# Changing a nanobody against an HMA domain-containing protein

A phenylalanine on a helix is the landmark of this site on an HMA domain-containing protein from a Dehalococcoidia bacterium. All structures and binding effects here are computed estimates, and only experiments could confirm them.

Target sequence: MTMQLVERADTVRVTAGPFRTFSQIAEFQTTVARLQGVSSARIQSAQRGVLVLDVDYDGLVPLHVRLRELRDARWTQVQAAEDAVEIAVA

Starting nanobody: QVQLVESGGGPVEAGGSLRLSCAASGRISSNYALAWFRQAPGKEREFLSVLDLGDGTTSIADSVKGRFTMSRDPAKITVYLQMNGLKPEDTAVYYCAAVRVYYGPDGSYWDFTIDWGQGTQVTVSS

Predicted complex (target, then binder):
């Protein structure tokens, strides 16, 4: 497949945890992957309950603002920068 | 080795229903979960649902809650995805997956491995 179909998005590292089940990880990853402006949400690691995603994102609003706007009680941002977000999982 | 055989896909009109089946065999045990994913053209695989083989609990993705349900045949290791109210955007290859989960000493998630089925095509026409 051609690599050119997926380039151009900035990559934001999302670190989230602690997760206790595979279902929690899958639901989180899917929620991020479906956000407007996200073209890819790839699992880089999932160790000791901590998930690291690399998220290709080209939206006009920073990804950490999109995540905060979800107001999801399961997930709380504890640190955010332009290219990195840390999320505590309830 | 775990083998997964999906069936039940095919064409369906919008608003219709399908029931997908996944028969699991081989070295599968209570530390596995069986999951459904789907992959639409040009998109990543999307998690839909999972059933824990140890305690029977299920989880379903918010995007399909109310329309899709997951269940298990009590006599064998076969899981089903009942899909109701189908829409053209549900068109995808649907995959069964066997997820073996590893937990640390405090019960927290540590790692997993996934074995994928071959997939079954669902095509929803308007």
């Amino acid at each position: 497949m051609t690599m050119q179909l997926v380039e151009r998005a900035d990559t934001v590292r999302v670190t989230a945890g602690p997760f206790r089940t595979f279902s929690q990880i899958a639901e989180f990853q899917t929620t991020v992957a479906r956000l407007q402006g996200v073209s890819s949400a790839r699992i880089q690691s999932a160790q000791r309950g901590v998930l690291v995603l690399d998220v290709d994102y080209d939206g006009l609003v920073p990804l950490h603002v999109r995540l905060r706007e979800l107001r999801d009680a399961r997930w709380t941002q504890v640190q955010a920068a332009e290219d990195a977000v840390e999320i505590a999982v309830a | 080795q775990v083998q997964l055989v999906e069936s039940g896909g095919g064409p369906v009109e919008a608003g219709g229903s399908l029931r997908l089946s996944c028969a699991a065999s081989g070295r599968i045990s209570s530390n596995y979960a069986l999951a459904w994913f789907r992959q639409a053209p040009g998109k990543e695989r999307e998690f839909l649902s999972v059933l824990d083989l140890g305690d029977g609990t299920t989880s379903i993705a918010d995007s399909v809650k109310g329309r899709f349900t997951m269940s298990r045949d009590p006599a064998k290791i076969t899981v089903y995805l009942q899909m109701n109210g189908l829409k053209p955007e549900d068109t995808a290859v649907y995959y069964c997956a066997a997820v073996r989960v590893y937990y640390g000493p405090d019960g927290s998630y540590w790692d997993f491995t996934i074995d994928w089925g071959q997939g079954t095509q669902v095509t929803v026409s308007s």

Numbering runs sequentially along each chain. The phenylalanine is target F22, surrounded by binder F37, V99, F112 and I114. Binder Y109 and W110 reach the target's loops, while framework E46 forms a salt bridge with target R34. Every change is in the binder, and each mutant is compared with the template, the best design up to that point.

## Y to W at position 103, Y to H at position 109

Q: How do these CDR3 ring swaps fare?

A: Predicted affinity is lower, and the mutant cannot be placed reliably. Binder Y103 only grazes target R20, but Y109 lies against target R20, I25, A46 and G49. Smaller, more polar histidine may cover that patch poorly.

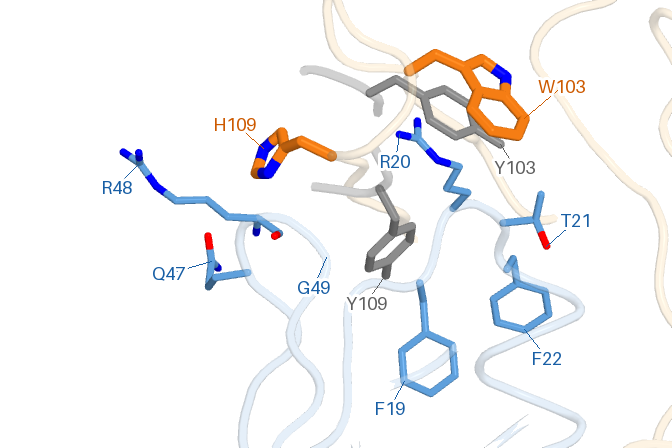
Changes at 103 and 109 overlaid on the template pose near target R20 and G49, with old side chains gray, new ones orange and target residues blue. These views use one predicted model apiece and draw its polar contacts as dashes; the text counts only contacts that most of the models share.

## Y to W at position 103, F to D at position 112

Q: What if that tryptophan accompanies a CDR3 aspartate?

A: The mutant has lower predicted affinity and no dependable pose. Binder F112 rests against target F22, so aspartate probably trades a hydrophobic contact for a poorly solvated charge.

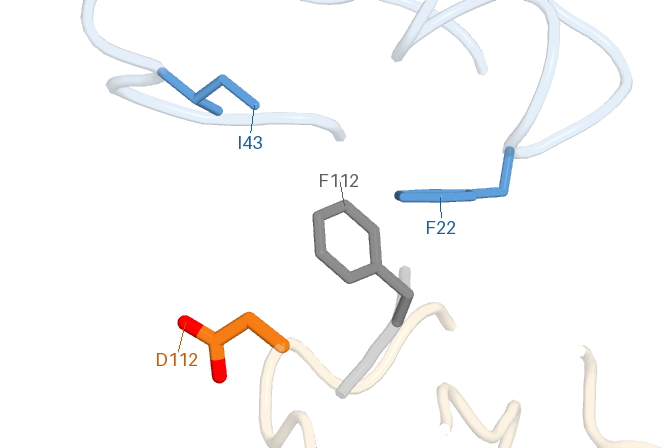
F to D at position 112, overlaid near target F22 and I43.

## D to E at position 106, G to L at position 107

Q: What do larger side chains do here in CDR3?

A: They lower predicted affinity, leaving the pose uncertain. Neither original residue holds a lasting target contact, so contacts offer no explanation. The loop may need glycine's flexibility.

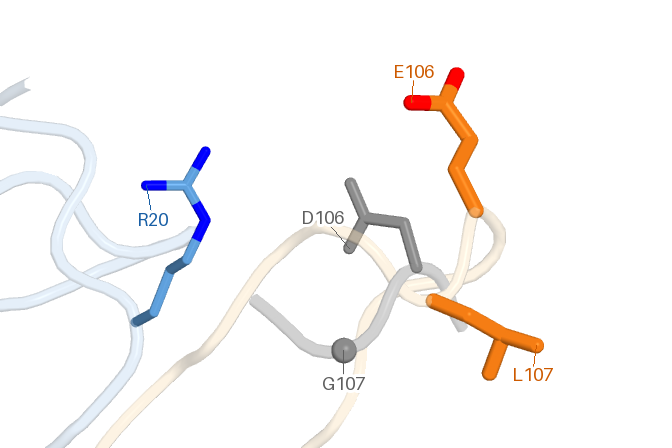
Changes at 106 and 107 near target R20.

## W to L at position 110, F to V at position 112

Q: How do aliphatic side chains compare with these CDR3 rings?

A: Predicted affinity falls, and no trustworthy pose emerges. In the template, W110 leans on target R48 and F112 on target F22. The smaller replacements may leave gaps.

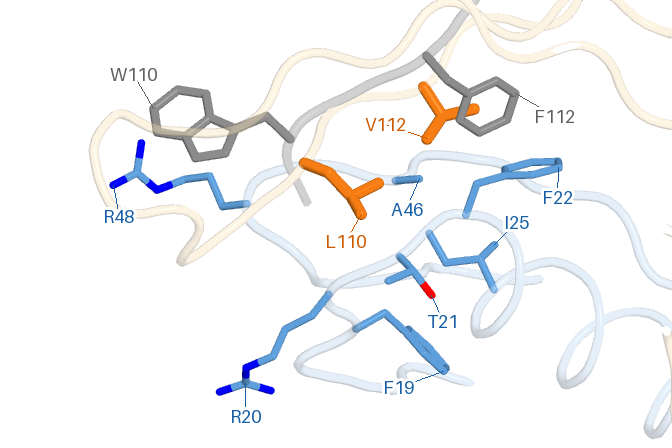
Changes at 110 and 112 near target F22 and R48.

## D to W at position 106, Y to Q at position 109

Q: What happens when CDR3 gains one ring and loses another?

A: Predicted affinity is lower, with the placement unresolved. Binder D106 has no stable target contact to lose, whereas glutamine removes the broad face that Y109 presents around target I25.

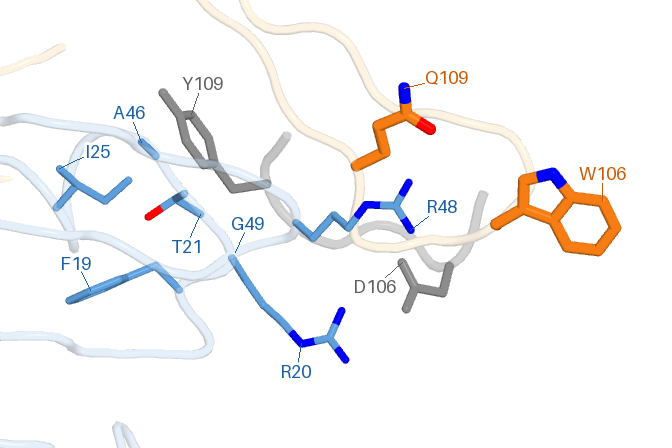
Changes at 106 and 109, overlaid near target R20 and I25.

## D to K at position 106, F to D at position 112

Q: How does rearranging CDR3's charges fare?

A: It gives lower predicted affinity and an unreliable pose. Aspartate again replaces a ring beside target F22, a plausible cost, though the lysine may also contribute.

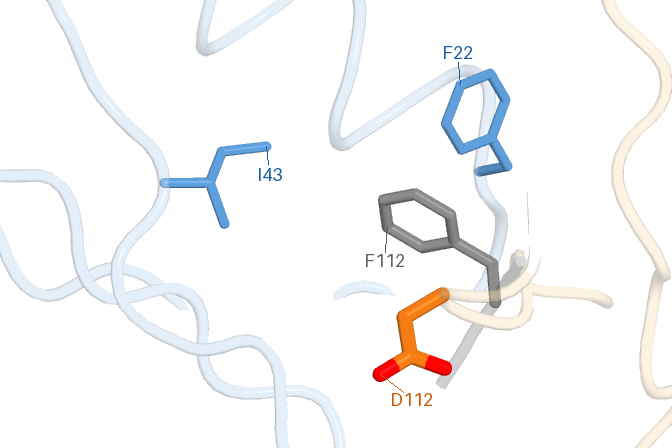
F to D at position 112, overlaid beside target F22 and I43.

## V to R at position 99, Y to H at position 109

Q: What comes of making these CDR3 positions more polar?

A: Predicted affinity drops, and the model cannot settle on a pose. Binder V99 touches target F22, where a long, charged arginine may not fit. Histidine also alters the ring beside target I25.

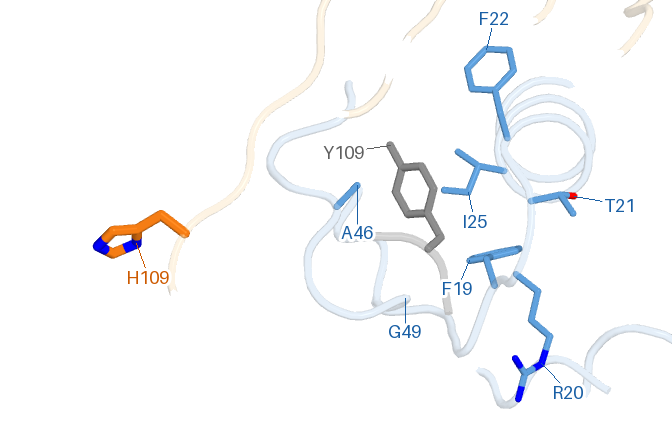
Y to H at position 109, overlaid near target R20 and I25.

## V to R at position 101, D to W at position 111

Q: What does added bulk do at these CDR3 positions?

A: The result is lower predicted affinity, without a credible pose. Binder V101 brushes target F22, and D111 brushes target A46 and Q47. Such light contacts need not mean there is spare room.

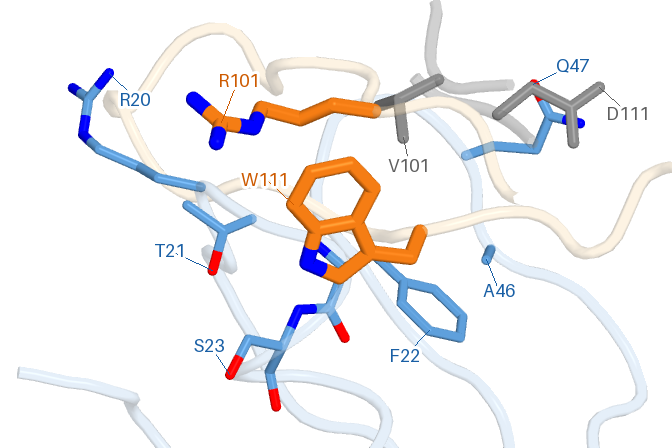
Changes at 101 and 111, overlaid near target F22, A46 and Q47.

## S to R at position 59, Y to F at position 109

Q: How does a CDR2 arginine fare alongside a CDR3 phenylalanine?

A: Predicted affinity is higher, and this mutant becomes the template. Binder R59 replaces serine's hydrogen bonds to target S23 and E27 with a salt bridge to E27, though it approaches the like-charged target R74. F109 gives up target A46 and a backbone hydrogen bond to G49, but gains T21 and F22. Either change could explain the gain.

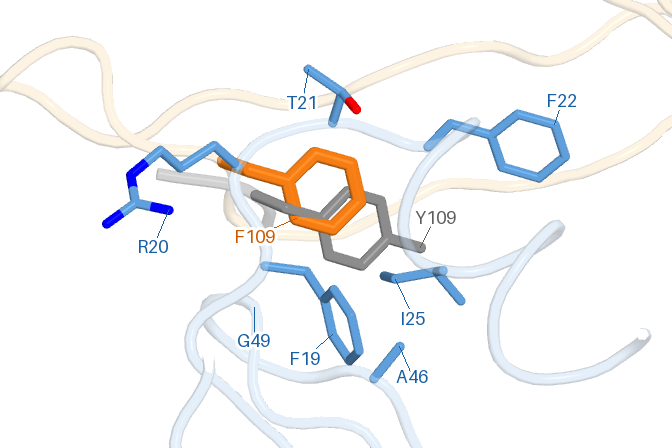
Y to F at position 109 near target T21, F22 and I25.

## A to Q at position 33, R to Y at position 59

Q: What follows from these CDR1 and CDR2 changes?

A: Predicted affinity is much higher, so both enter the template. Binder Y59 lies against target S23 and E27 and hydrogen-bonds to E27, probably helped by having no charge to repel target R74. Binder D62 now meets E27 too. Q33 only skims target F22, and its share is unknown.

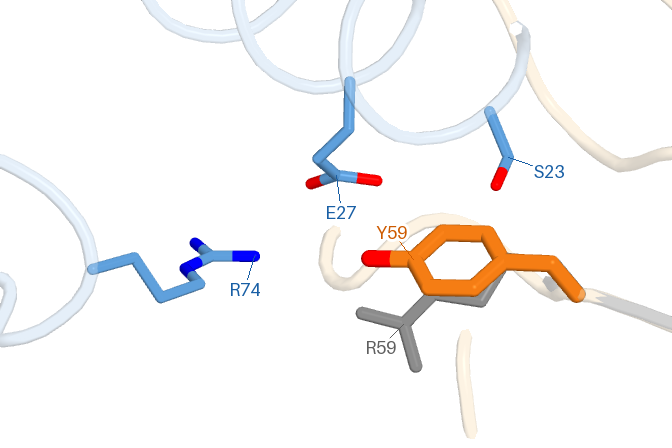
R to Y at position 59 near target S23, E27 and R74.

## Y to S at position 59, W to E at position 110

Q: What if serine returns to CDR2 and CDR3 gains an acid?

A: Predicted affinity is essentially unchanged, and the template stays. Binder S59 loses target E27 and scarcely reaches S23. E110 keeps the backbone hydrogen bond to target R48 without tryptophan's packing, and binder E44 gains a hydrogen bond to target S40. Gains and losses may cancel.

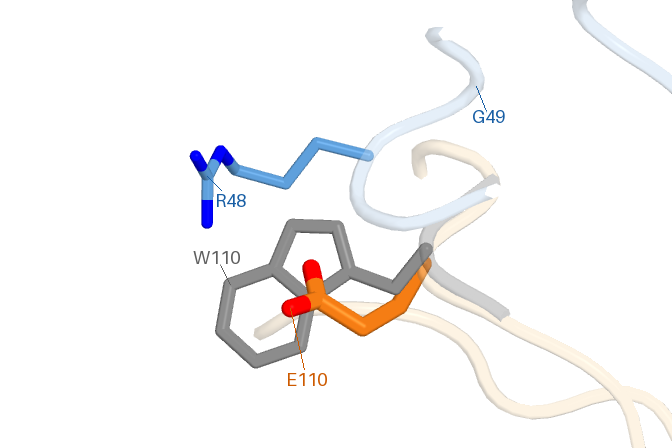
W to E at position 110 near target R48 and G49.

## T to P at position 58, F to Y at position 109

Q: How does a CDR2 proline fare with tyrosine back in CDR3?

A: This pair lowers predicted affinity. Binder Y109 loses target T21 and F22, suggesting that the hydroxyl shifts the ring. Position 58 stays clear of the target, although proline could distort CDR2.

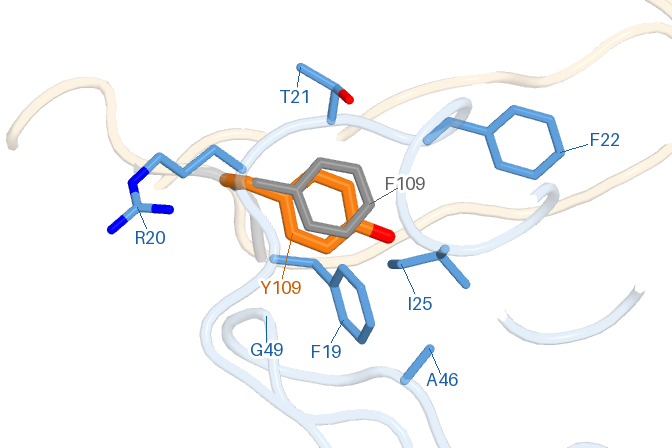
F to Y at position 109 near target T21 and F22.

## V to T at position 50, Y to P at position 59

Q: What is the effect of this CDR2 pair?

A: Predicted affinity is lower. Binder V50 sits against target F22, which the more polar threonine only grazes. P59 keeps target S23 but loses E27, having no hydrogen bond to donate.

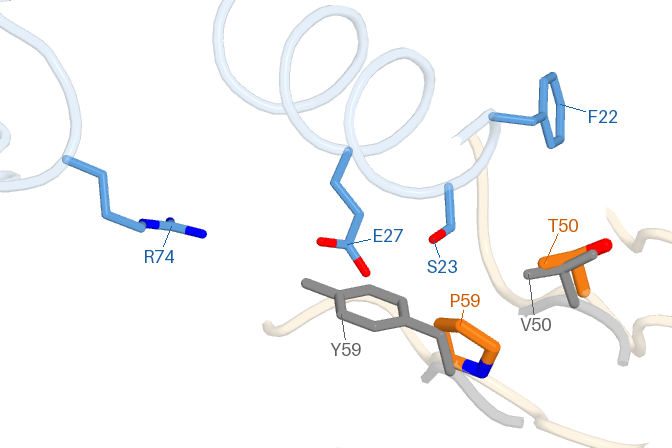
Changes at 50 and 59 near target F22, S23 and E27.

## F to Q at position 109, F to Y at position 112

Q: How do polar replacements for these CDR3 phenylalanines fare?

A: They bring predicted affinity down. Binder Q109 hydrogen-bonds to the backbone of target R20 and F22, but both new residues lose target I25. The polar bonds apparently do not repay the lost hydrophobic contact.

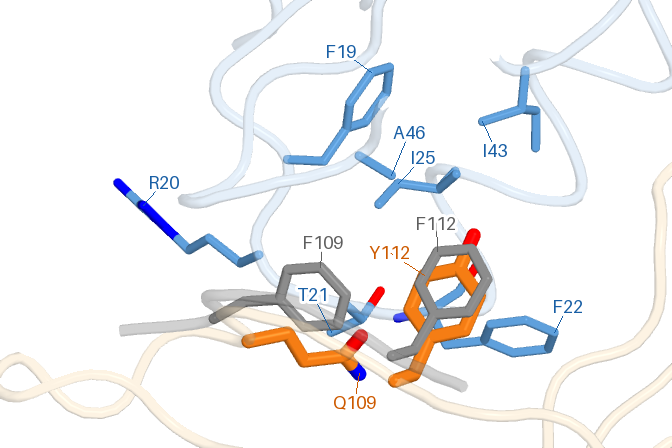
Changes at 109 and 112 near target R20, F22 and I25.

## Y to S at position 59, F to D at position 109

Q: What happens when both rings become small polar residues?

A: The mutant's predicted affinity is lower. Binder D109 leaves the patch around target F22 to form a salt bridge with R48, while binder W110 moves from R48 to target F19 and R20. S59 loses target E27. The new bridge seems insufficient compensation.

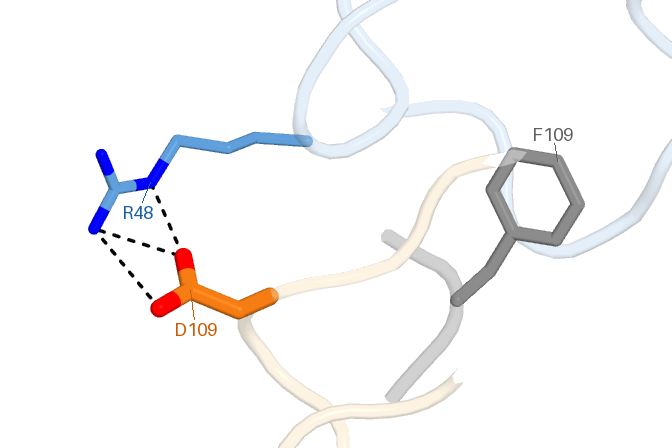
F to D at position 109 near target R48, with the old binder overlaid on the new pose.

## Y to R at position 59, D to P at position 111

Q: How does CDR2's earlier arginine fare with a CDR3 proline?

A: Predicted affinity is far lower, and no reliable pose remains. Arginine removes tyrosine's hydroxyl beside target E27, but an earlier template accommodated it. Suspicion therefore also falls on proline, which may bend the backbone near target A46 and Q47.

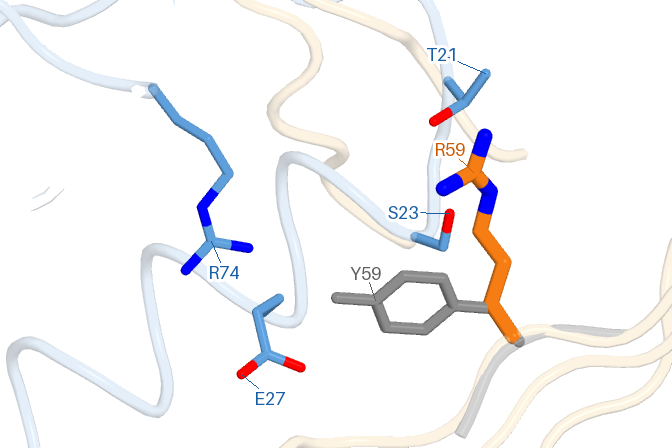
Y to R at position 59, overlaid near target E27 and R74.

## W to E at position 110, I to L at position 114

Q: What does the CDR3 glutamate do when paired with leucine?

A: Predicted affinity rises, making this the new template. Binder E110 keeps the backbone hydrogen bond to target R48 and replaces ring packing with a salt bridge. L114 retains target F22, which binder F47 now also touches. Charge pairing and a closer fit may both help.

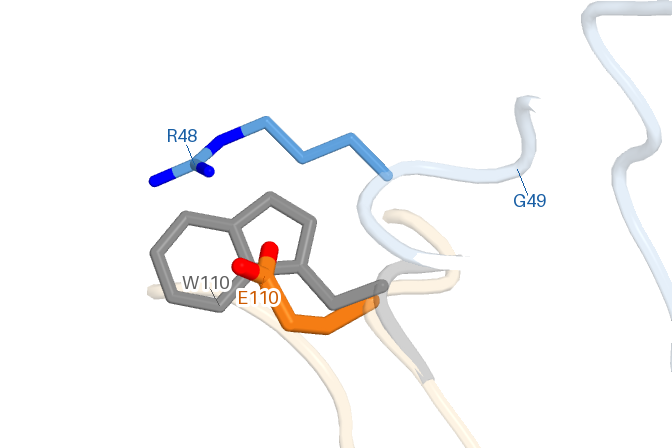
W to E at position 110 beside target R48 and G49.

## Q to E at position 33, Y to F at position 59

Q: How do these conservative CDR1 and CDR2 changes fare?

A: Lower predicted affinity results. Binder F59 still lies against target S23 and E27 but lacks the hydrogen-bonding hydroxyl, and binder D62 loses E27. E33 puts a charge at the edge of target F22, another possible cost.

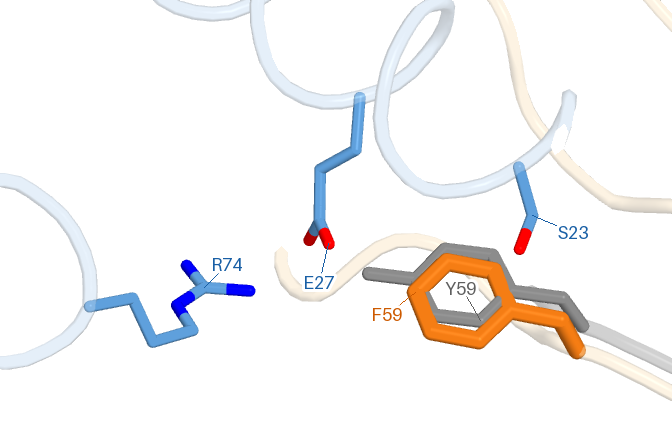
Y to F at position 59 near target S23 and E27.

## Y to E at position 59, V to E at position 99

Q: What does a glutamate in both CDR2 and CDR3 do?

A: Predicted affinity falls sharply, with no convincing pose. Where binder Y59 hydrogen-bonds to target E27, glutamate would face a like charge. Where V99 touches target F22, it would probably bury one.

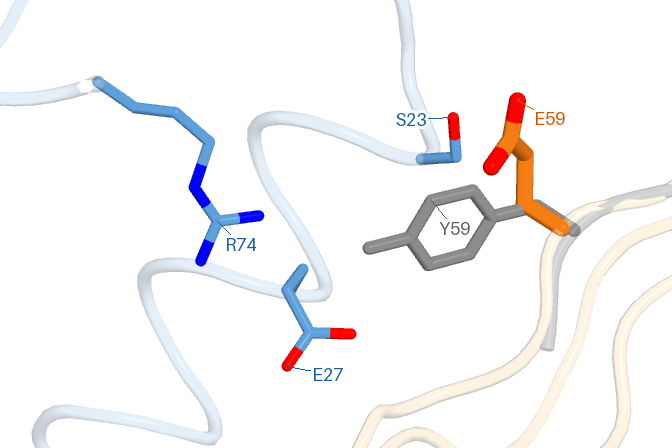
Y to E at position 59, overlaid near target E27 and R74.

## What the target wants from a binder

The best design carries Q33, Y59, F109, E110 and L114. Its interface is confidently modelled, and its predicted affinity is far higher than at the start.

Final nanobody: QVQLVESGGGPVEAGGSLRLSCAASGRISSNYQLAWFRQAPGKEREFLSVLDLGDGTTYIADSVKGRFTMSRDPAKITVYLQMNGLKPEDTAVYYCAAVRVYYGPDGSFEDFTLDWGQGTQVTVSS

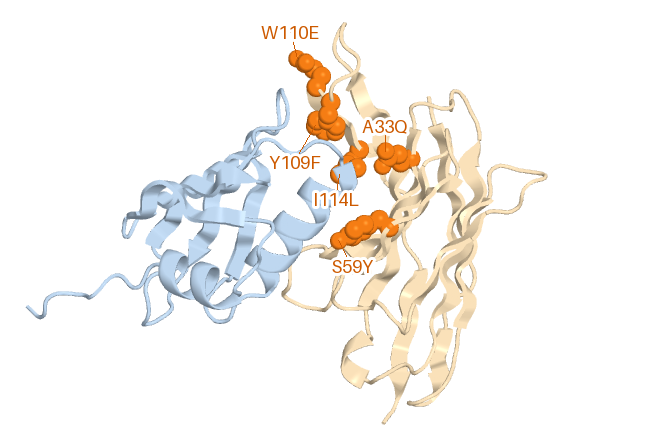
The final complex, with the target pale blue, the binder pale orange and side chains that differ from the start as orange spheres.

The predictions favor a hydrophobic enclosure for target F22, built from binder F37, F47, V50, V99, F109, F112 and L114. Phenylalanine suits both 109 and 112, where it also reaches target I25.

Around that core, they favor tyrosine at binder position 59 to hydrogen-bond with target E27, and glutamate at 110 to pair with target R48. Binder E46 and D62 form salt bridges with target R34 and R74, though neither position is varied.

They disfavor charged or more polar side chains around target F22, an acid facing target E27, and proline at binder positions 58, 59 or 111. Because every mutant combines two changes, each single-position preference remains an inference.